# Tuning a nanobody against 8-oxo-dGTP diphosphatase

The target is 8-oxo-dGTP diphosphatase from Cystobacterineae.

Target sequence: MARRHIRVVGAMLQNAEGRYLITQRPPKATLPLLWEFPGGRVEEAESDEEALAREIREEMGVEVEVLEQALHTHHEYPSYDIDFRVYRCRLASPESEIKHLRVHDHCWVKLEDMSKYQFPDADAKTLAKLLGLEA

Starting nanobody: QVQLVQSGGGLVQAGGSLRLSCAASVRIRRSDILGWYRQAPGKQRELVADIFGRSNANYADSGKGRFTISRDNAKNTVYLQMNRLKPEDTAVYYCHADVGSKFLDPAWGQGTQVTVSS

Predicted complex (target, then binder):
């Protein structure tokens, strides 16, 4: 039996002021109250772009333009393989209001301020990419 | 966290059928992976079947052609229909779900005994 591959997409969603959107995980979720870049799983028969736009719409009620891929990583776990891709994004309408449909809170954060927030380990490579840090 | 409550199981004669059910405490999404594992005494827990989306099912060779996994998203429930049961199917069966978004969020049911008499 072949192990399931899970395709996951994430967003480097930047506004016109150069700030990046991060969202806070709900208190009853796994890794509660940690901050993360928006994203989610790709459903059957979706492209990465379709999945990311859907996840952001479902989480925050906004439309985004999905731009180029910025990061691609692969993770092996006992039951699953995870294929994680991060895309640069921008709001389709700059005045769109971020709603908290499935997130606890949000912030538009300057790069210099990212260290003020706690992220899960899985977002470490995304954060390193944004900060220009190289191995 | 997500709770998975199992029902079904029990004692059945070889050649018989059982249907296992597993209800989730949260709404099951199309991106969630739901499944069944089993563990016989002295053996490692093994995947029996899982399902992704509406119909993307995957089966271990041991149950292929005899077992059918299905989901009812309206009832937040996953089922395992087991037909033509054999004594070697005797095990504790565990419901498993991963309801995470970007990260794995696994949960396990309490387990139910299936005993197939010869």
């Amino acid at each position: 039996m072949a192990r399931r591959h899970i395709r996951v997409v994430g967003a480097m969603l930047q506004n016109a002021e150069g700030r990046y959107l991060i969202t806070q995980r709900p208190p009853k979720a796994t890794l509660p109250l940690l901050w993360e870049f928006p994203g989610g799983r790709v459903e059957e028969a979706e492209s990465d772009e379709e999945a990311l736009a859907r996840e952001i719409r479902e989480e925050m009620g906004v439309e985004v333009e999905v731009l180029e891929q910025a990061l691609h990583t692969h993770h092996e776990y006992p039951s699953y393989d995870i294929d994680f891709r991060v895309y640069r994004c921008r709001l389709a309408s700059p005045e769109s209001e971020i709603k908290h449909l499935r997130v606890h809170d949000h912030c538009w954060v300057k790069l210099e301020d990212m260290s003020k927030y706690q992220f899960p380990d899985a977002d470490a490579k995304t954060l390193a990419k944004l900060l220009g840090l190289e191995a | 966290q997500v709770q998975l409550v199992q029902s079904g199981g029990g004692l059945v004669q070889a050649g018989g059928s059982l249907r296992l059910s597993c209800a989730a405490s949260v709404r099951i999404r199309r991106s969630d992976i739901l499944g069944w594992y089993r563990q016989a005494p002295g053996k490692q827990r093994e995947l029996v079947a899982d399902i992704f989306g509406r119909s993307n099912a995957n089966y271990a060779d041991s149950g292929k052609g005899r077992f059918t996994i299905s989901r009812d998203n309206a009832k937040n429930t996953v089922y395992l229909q087991m037909n033509r049961l054999k004594p070697e199917d005797t095990a504790v069966y565990y419901c498993h779900a991963d309801v995470g978004s970007k990260f794995l969020d696994p949960a396990w049911g309490q387990g139910t005994q299936v005993t197939v008499s010869s």

The target's site combines charged loop residues (Arg4, Arg41, Glu43, Glu44) with nonpolar and aromatic strand residues (Ile6, Val8, Tyr77, Tyr80). The nanobody meets it mainly through its three binding loops, CDR1, CDR2 and CDR3. Numbering is sequential along each chain, and residues below belong to the nanobody unless labelled as the target's.

All structures and binding effects here are computed, not measured. Each round mutates the best design so far and is compared with it.

## Round 1

Q: What follows from p.Arg54Leu in CDR2 and p.Gly100Ala in CDR3?

A: The variant is predicted to bind far more weakly and is dropped. Arg54 only grazes target Glu44, while the Gly100 backbone hydrogen-bonds to target Arg41. No reliable pose emerges, but glycine may permit a backbone shape that alanine resists.

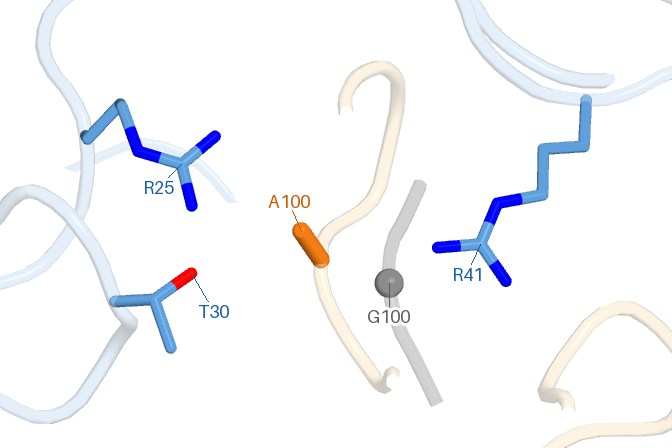
Mutation p.Gly100Ala near target Thr30 and Arg41, with old side chains gray, new ones orange and target residues blue. The close-ups each come from a single predicted structure, whose polar contacts are dashed; a bond that most other predictions lack is treated as absent in the text.

## Round 2

Q: How do p.Ser31Tyr, p.Asn56Pro and p.Ser101Thr, one per loop, fare?

A: Predicted binding is much weaker, so none stays. Both serines originally hydrogen-bond to target Arg41, Ser101 also to target Gly39, and Asn56 to target Arg4. The variant cannot be placed confidently; added bulk or proline's rigidity could disturb these bonds.

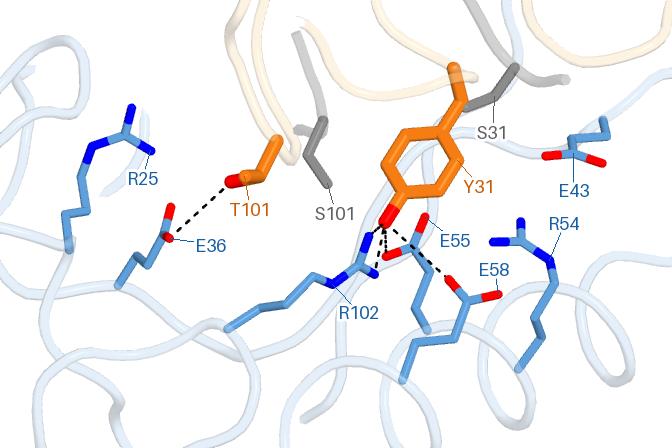
Mutations p.Ser101Thr and p.Ser31Tyr, with target Arg25, Glu36 and Glu43.

## Round 3

Q: What about p.Asn56Asp in CDR2 with p.Ser101Asn and p.Phe103Pro in CDR3?

A: This set is predicted to bind far more weakly and is discarded. Its pose is uncertain. Besides altering two hydrogen-bonding residues, it removes the Phe103 ring from target Arg25, Pro120 and Ala122, a surface that proline may be too small to cover.

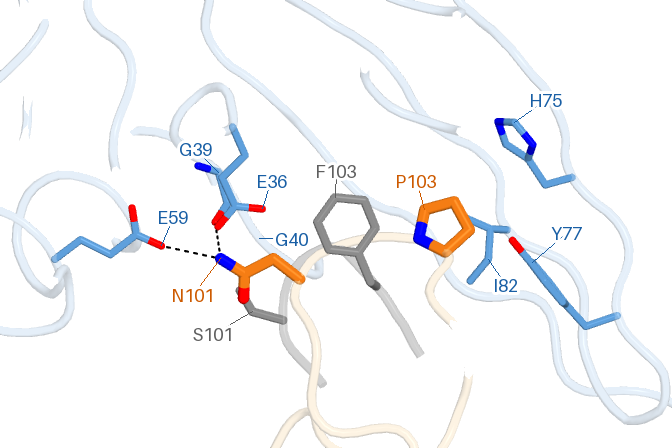
Mutations p.Phe103Pro and p.Ser101Asn, with target Gly39, Tyr77 and Ile82.

## Round 4

Q: What do the CDR3 neighbours p.Gly100Asn and p.Ser101Leu do?

A: Modelled binding weakens greatly, and the starting design stands. The small original residues hydrogen-bond to target Gly39 and Arg41. Larger ones plausibly prevent that close approach, though there is no dependable pose to check.

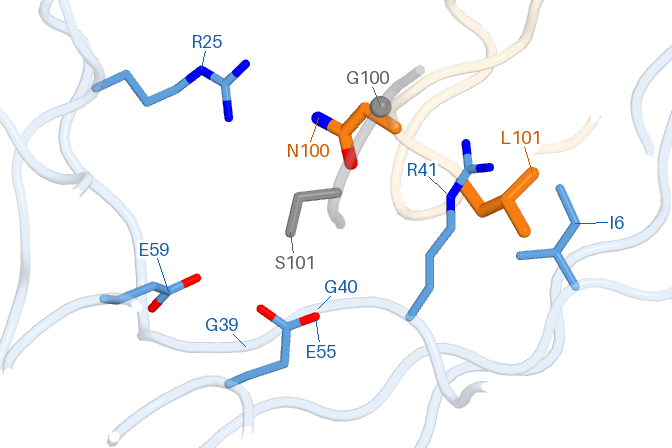
Mutations p.Ser101Leu and p.Gly100Asn, overlaid on the earlier pose near target Gly39 and Arg41.

## Round 5

Q: Suppose CDR2 takes p.Asp50Gln and p.Asn56Tyr, and CDR3 takes p.His96Tyr?

A: The nanobody is expected to bind much more weakly, so all are rejected. Asp50 and Asn56 originally hold target Arg4, and His96 rests against target Tyr80. The new contacts are unclear, but neutral glutamine cannot reproduce Asp50's salt bridge, an attraction between opposite charges.

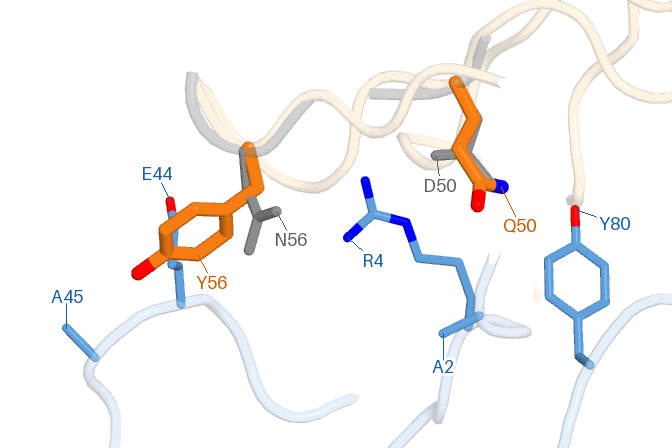
Mutations p.Asn56Tyr and p.Asp50Gln, overlaid on the earlier pose near target Arg4 and Glu44.

## Round 6

Q: How does binding respond to p.Ser31Thr in CDR1 and p.Leu104Pro in CDR3?

A: The variant is predicted to bind more tightly and becomes the best design so far. Thr31 keeps the backbone hydrogen bond to target Arg41 and adds contact with target Glu43. Pro104, like leucine, lies against target Tyr77, Tyr80 and Ile82. Threonine's extra methyl or a stiffer CDR3 could explain the gain.

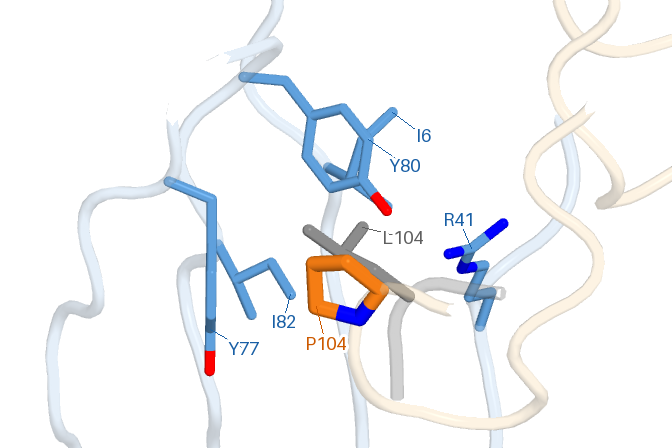
Mutation p.Leu104Pro beside target Tyr77, Tyr80 and Ile82.

## Round 7

Q: What comes of p.Thr31Tyr in CDR1 and p.Asp105Asn in CDR3?

A: Computed binding is weaker, and neither is kept. Asn105 preserves aspartate's contacts with target Thr30. Tyr31 retains the backbone bond to target Arg41 but no longer nestles against it, suggesting that a smaller side chain fits better.

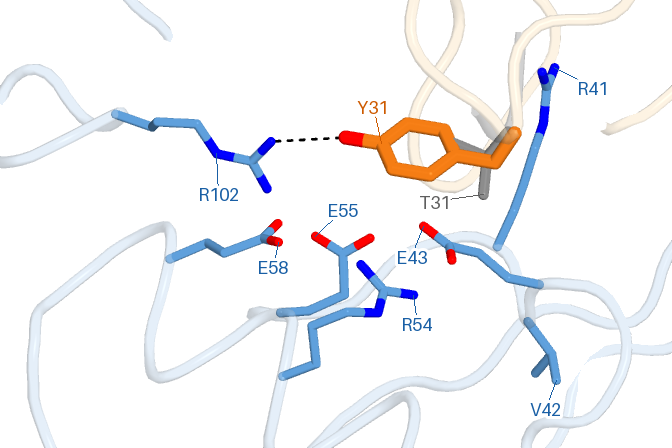
Mutation p.Thr31Tyr near target Arg41 and Glu43.

## Round 8

Q: Where do p.Asp50Tyr in CDR2 and p.Gly100Glu in CDR3 lead?

A: They lead to far weaker predicted binding and are set aside. No convincing pose forms. Tyrosine removes the charge paired with target Arg4, while glutamate may crowd the backbone's approach to target Arg41.

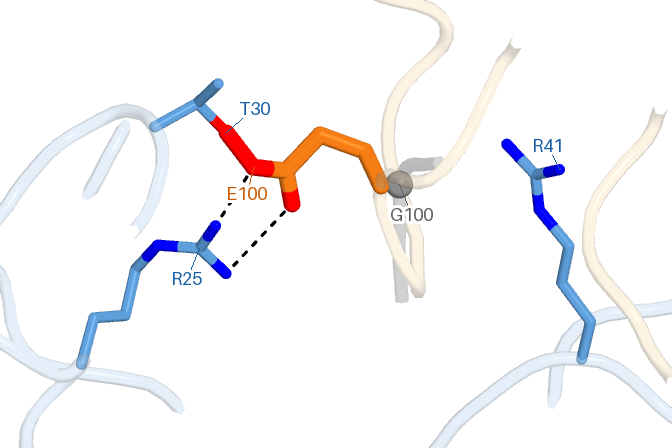
Mutation p.Gly100Glu with target Arg25, Thr30 and Arg41.

## Round 9

Q: What is the effect of p.Ile51Val in CDR2 with p.Asp98Pro in CDR3?

A: The pair is predicted to bind far more weakly and is dropped. Ile51 merely brushes target Arg4, whereas Asp98 forms a salt bridge with target Arg41 and a hydrogen bond with target Tyr80. The new pose is unresolved, but proline's side chain can supply neither bond.

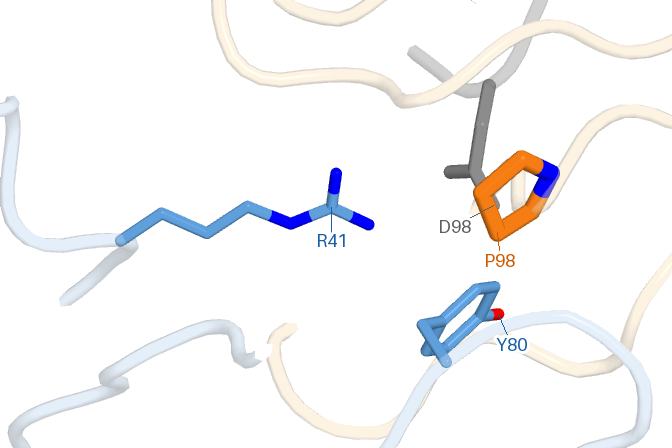
Mutation p.Asp98Pro beside target Arg41 and Tyr80.

## Round 10

Q: How does p.Asp50Asn in CDR2 fare alongside p.Asp98Glu and p.Pro104Arg in CDR3?

A: Predicted binding falls steeply, so nothing carries forward. The mutations alter the acidic partners of target Arg4 and Arg41 and put a charge where proline meets target Tyr77, Tyr80 and Ile82. With no trustworthy pose, the cause stays open.

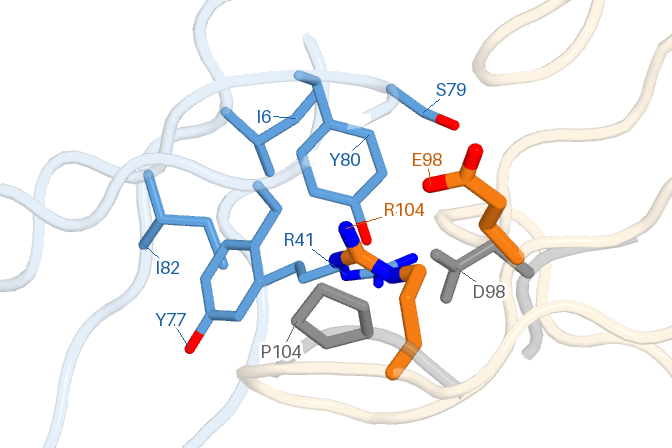
Mutations p.Pro104Arg and p.Asp98Glu, overlaid on the earlier pose near target Arg41 and Tyr80.

## Round 11

Q: And if p.Asp98Glu is paired with p.Asp50Arg?

A: This variant is also predicted to bind far more weakly and is rejected. Its placement is uncertain. Arg50 may repel target Arg4, which aspartate attracts, and Glu98, though still acidic, may be too long to engage both target Arg41 and Tyr80.

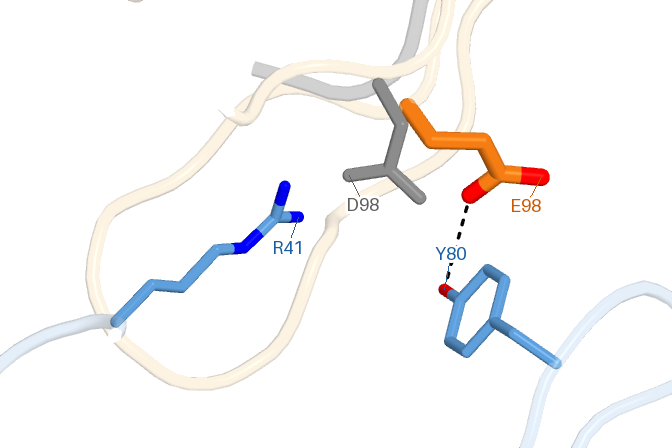
Mutation p.Asp98Glu with target Arg41 and Tyr80.

## Round 12

Q: What happens with p.Arg29Lys in CDR1 and p.Asp50Glu in CDR2?

A: The design is modelled to bind more weakly, so both are discarded. Lys29 loses arginine's salt bridge to target Glu55 and finds no lasting partner. Glu50 still pairs with target Arg4 but loses aspartate's backbone bond and packing there. Preserving charge is apparently not enough.

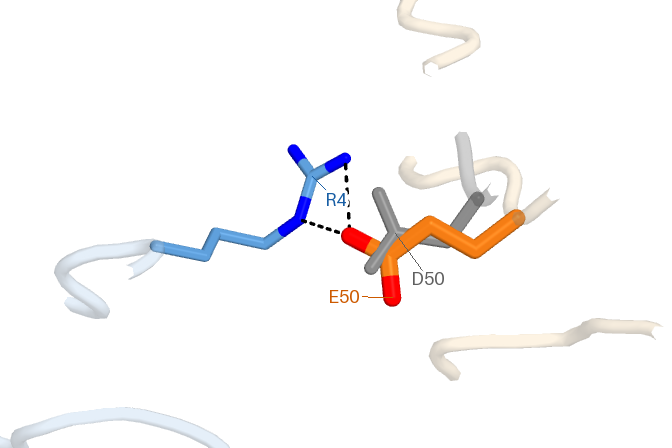
Mutation p.Asp50Glu beside target Arg4.

## Round 13

Q: What does p.Gly53Arg in CDR2 do together with p.Gly100Ala in CDR3?

A: Binding is predicted to be far weaker, and neither stays. Gly53 hardly reaches the target, whereas Arg53 hydrogen-bonds to the backbone of target Val42 and leans on target Glu43 and Glu44. Ala100, however, loses the backbone bond to target Arg41, which may outweigh those additions.

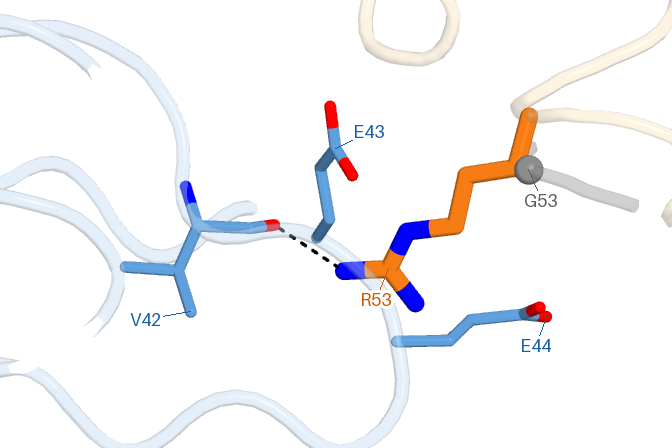
Mutation p.Gly53Arg near target Val42, Glu43 and Glu44.

## Round 14

Q: How do p.Arg29Trp in CDR1 and p.Ser101Gly in CDR3 affect binding?

A: Predicted binding is about the same, so the best design so far stands. Trp29 gives up the salt bridge to target Glu55 but replaces a like-charge encounter with target Arg102 by packing against it, perhaps an even trade. Gly101 still bonds to target Arg41 through its backbone.

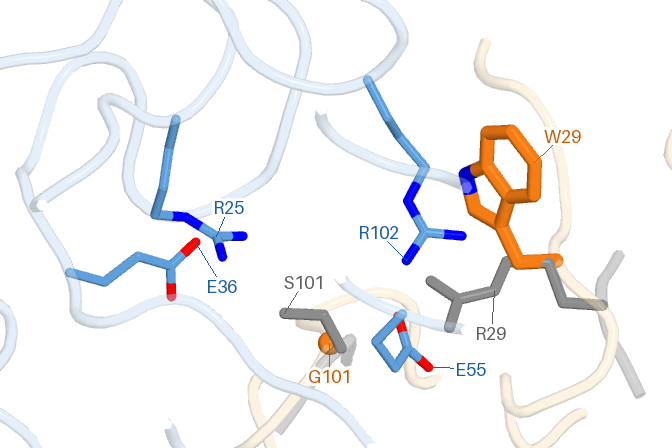
Mutations p.Ser101Gly and p.Arg29Trp, with target Arg25, Glu55 and Arg102.

## Round 15

Q: What results from p.Arg30Leu in CDR1 and p.Asn58Arg in CDR2?

A: The nanobody is predicted to bind more tightly, and both carry forward. Leu30 stays against target Glu43 but loses the salt bridge to it. Where Asn58 only skims target Arg4, Arg58 lies along target Met1 and Arg4 and hydrogen-bonds to the backbone of target Ala2. That reach may offset having two positive charges close together.

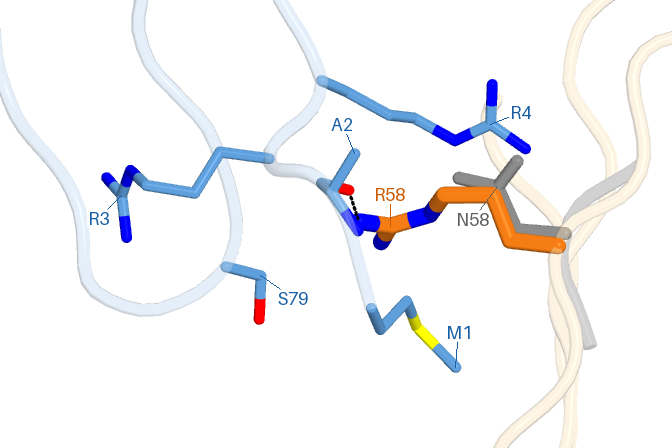
Mutation p.Asn58Arg near target Met1, Ala2 and Arg4.

## Round 16

Q: What about the CDR2 neighbours p.Asn56Asp and p.Ala57Thr?

A: Computed binding is essentially unchanged, and neither is adopted. Asn56 hydrogen-bonds to target Arg4 and Glu44; aspartate gains a salt bridge with the first but puts negative charge beside the second, so the effects may cancel. Thr57, like alanine, scarcely meets target Arg4.

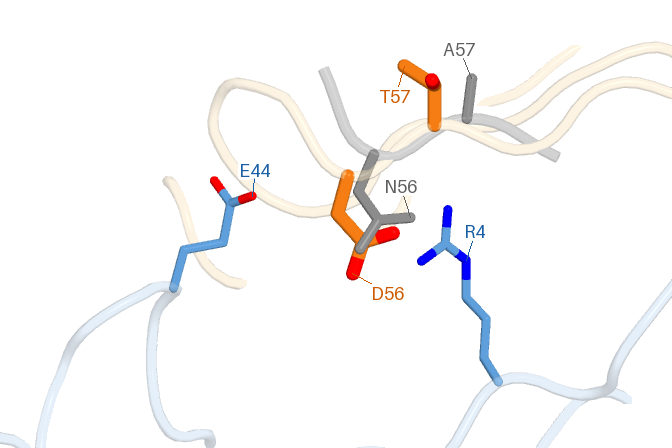
Mutations p.Asn56Asp and p.Ala57Thr, with target Arg4 and Glu44.

## Round 17

Q: How do p.Ile28Leu, p.Arg54Asn and p.Lys102Gln, one per loop, fare?

A: The variant is predicted to bind more tightly, and all three are kept. Leu28 and Asn54 make no stable target contact, and their predecessors make little or none. Gln102 keeps lysine's packing against target Val8 and Gly39 and its bond to the target Phe37 backbone, but loses salt bridges to target Glu36 and Asp123. A neutral group may be easier to bury, though the contacts do not explain the gain.

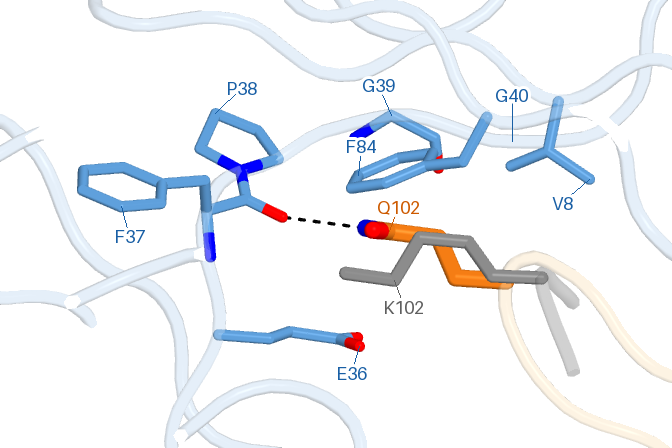
Mutation p.Lys102Gln among target Val8, Glu36, Phe37 and Gly39.

## The resulting design

The best design overall carries the mutations of rounds 6, 15 and 17 and is predicted to bind far more tightly than the start, with a confidently modelled interface.

Final nanobody: QVQLVQSGGGLVQAGGSLRLSCAASVRLRLTDILGWYRQAPGKQRELVADIFGNSNARYADSGKGRFTISRDNAKNTVYLQMNRLKPEDTAVYYCHADVGSQFPDPAWGQGTQVTVSS

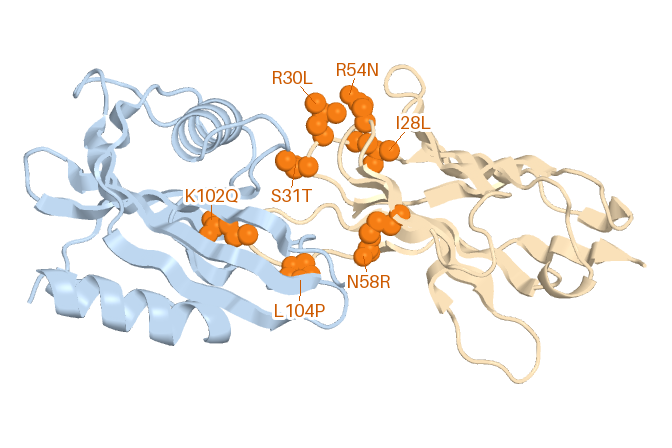
The final complex, with the target pale blue, the nanobody pale orange and mutated side chains as orange spheres.

## What this target wants

Every round combines mutations, so individual preferences are inferences. The predictions favor aspartates at 50 and 98, paired with target Arg4 and Arg41. They also favor glycine at 100 and serine or glycine at 101, where CDR3 approaches target Gly39 and Arg41.

Around that core, they favor compact Thr31 and nonpolar Leu30 by target Glu43, long Arg58 at the target's N-terminus, and a hydrogen-bond donor such as Gln102 for the target Phe37 backbone. Nonpolar packing completes the interface: Ile33 and Phe52 meet target Ile6, Phe103 meets target Leu31 and Pro120, and Pro104 meets target Tyr77 and Tyr80.

The predictions argue against enlarging positions 100 or 101, placing tyrosine at 31, or replacing Asp50 or Asp98, even with glutamate.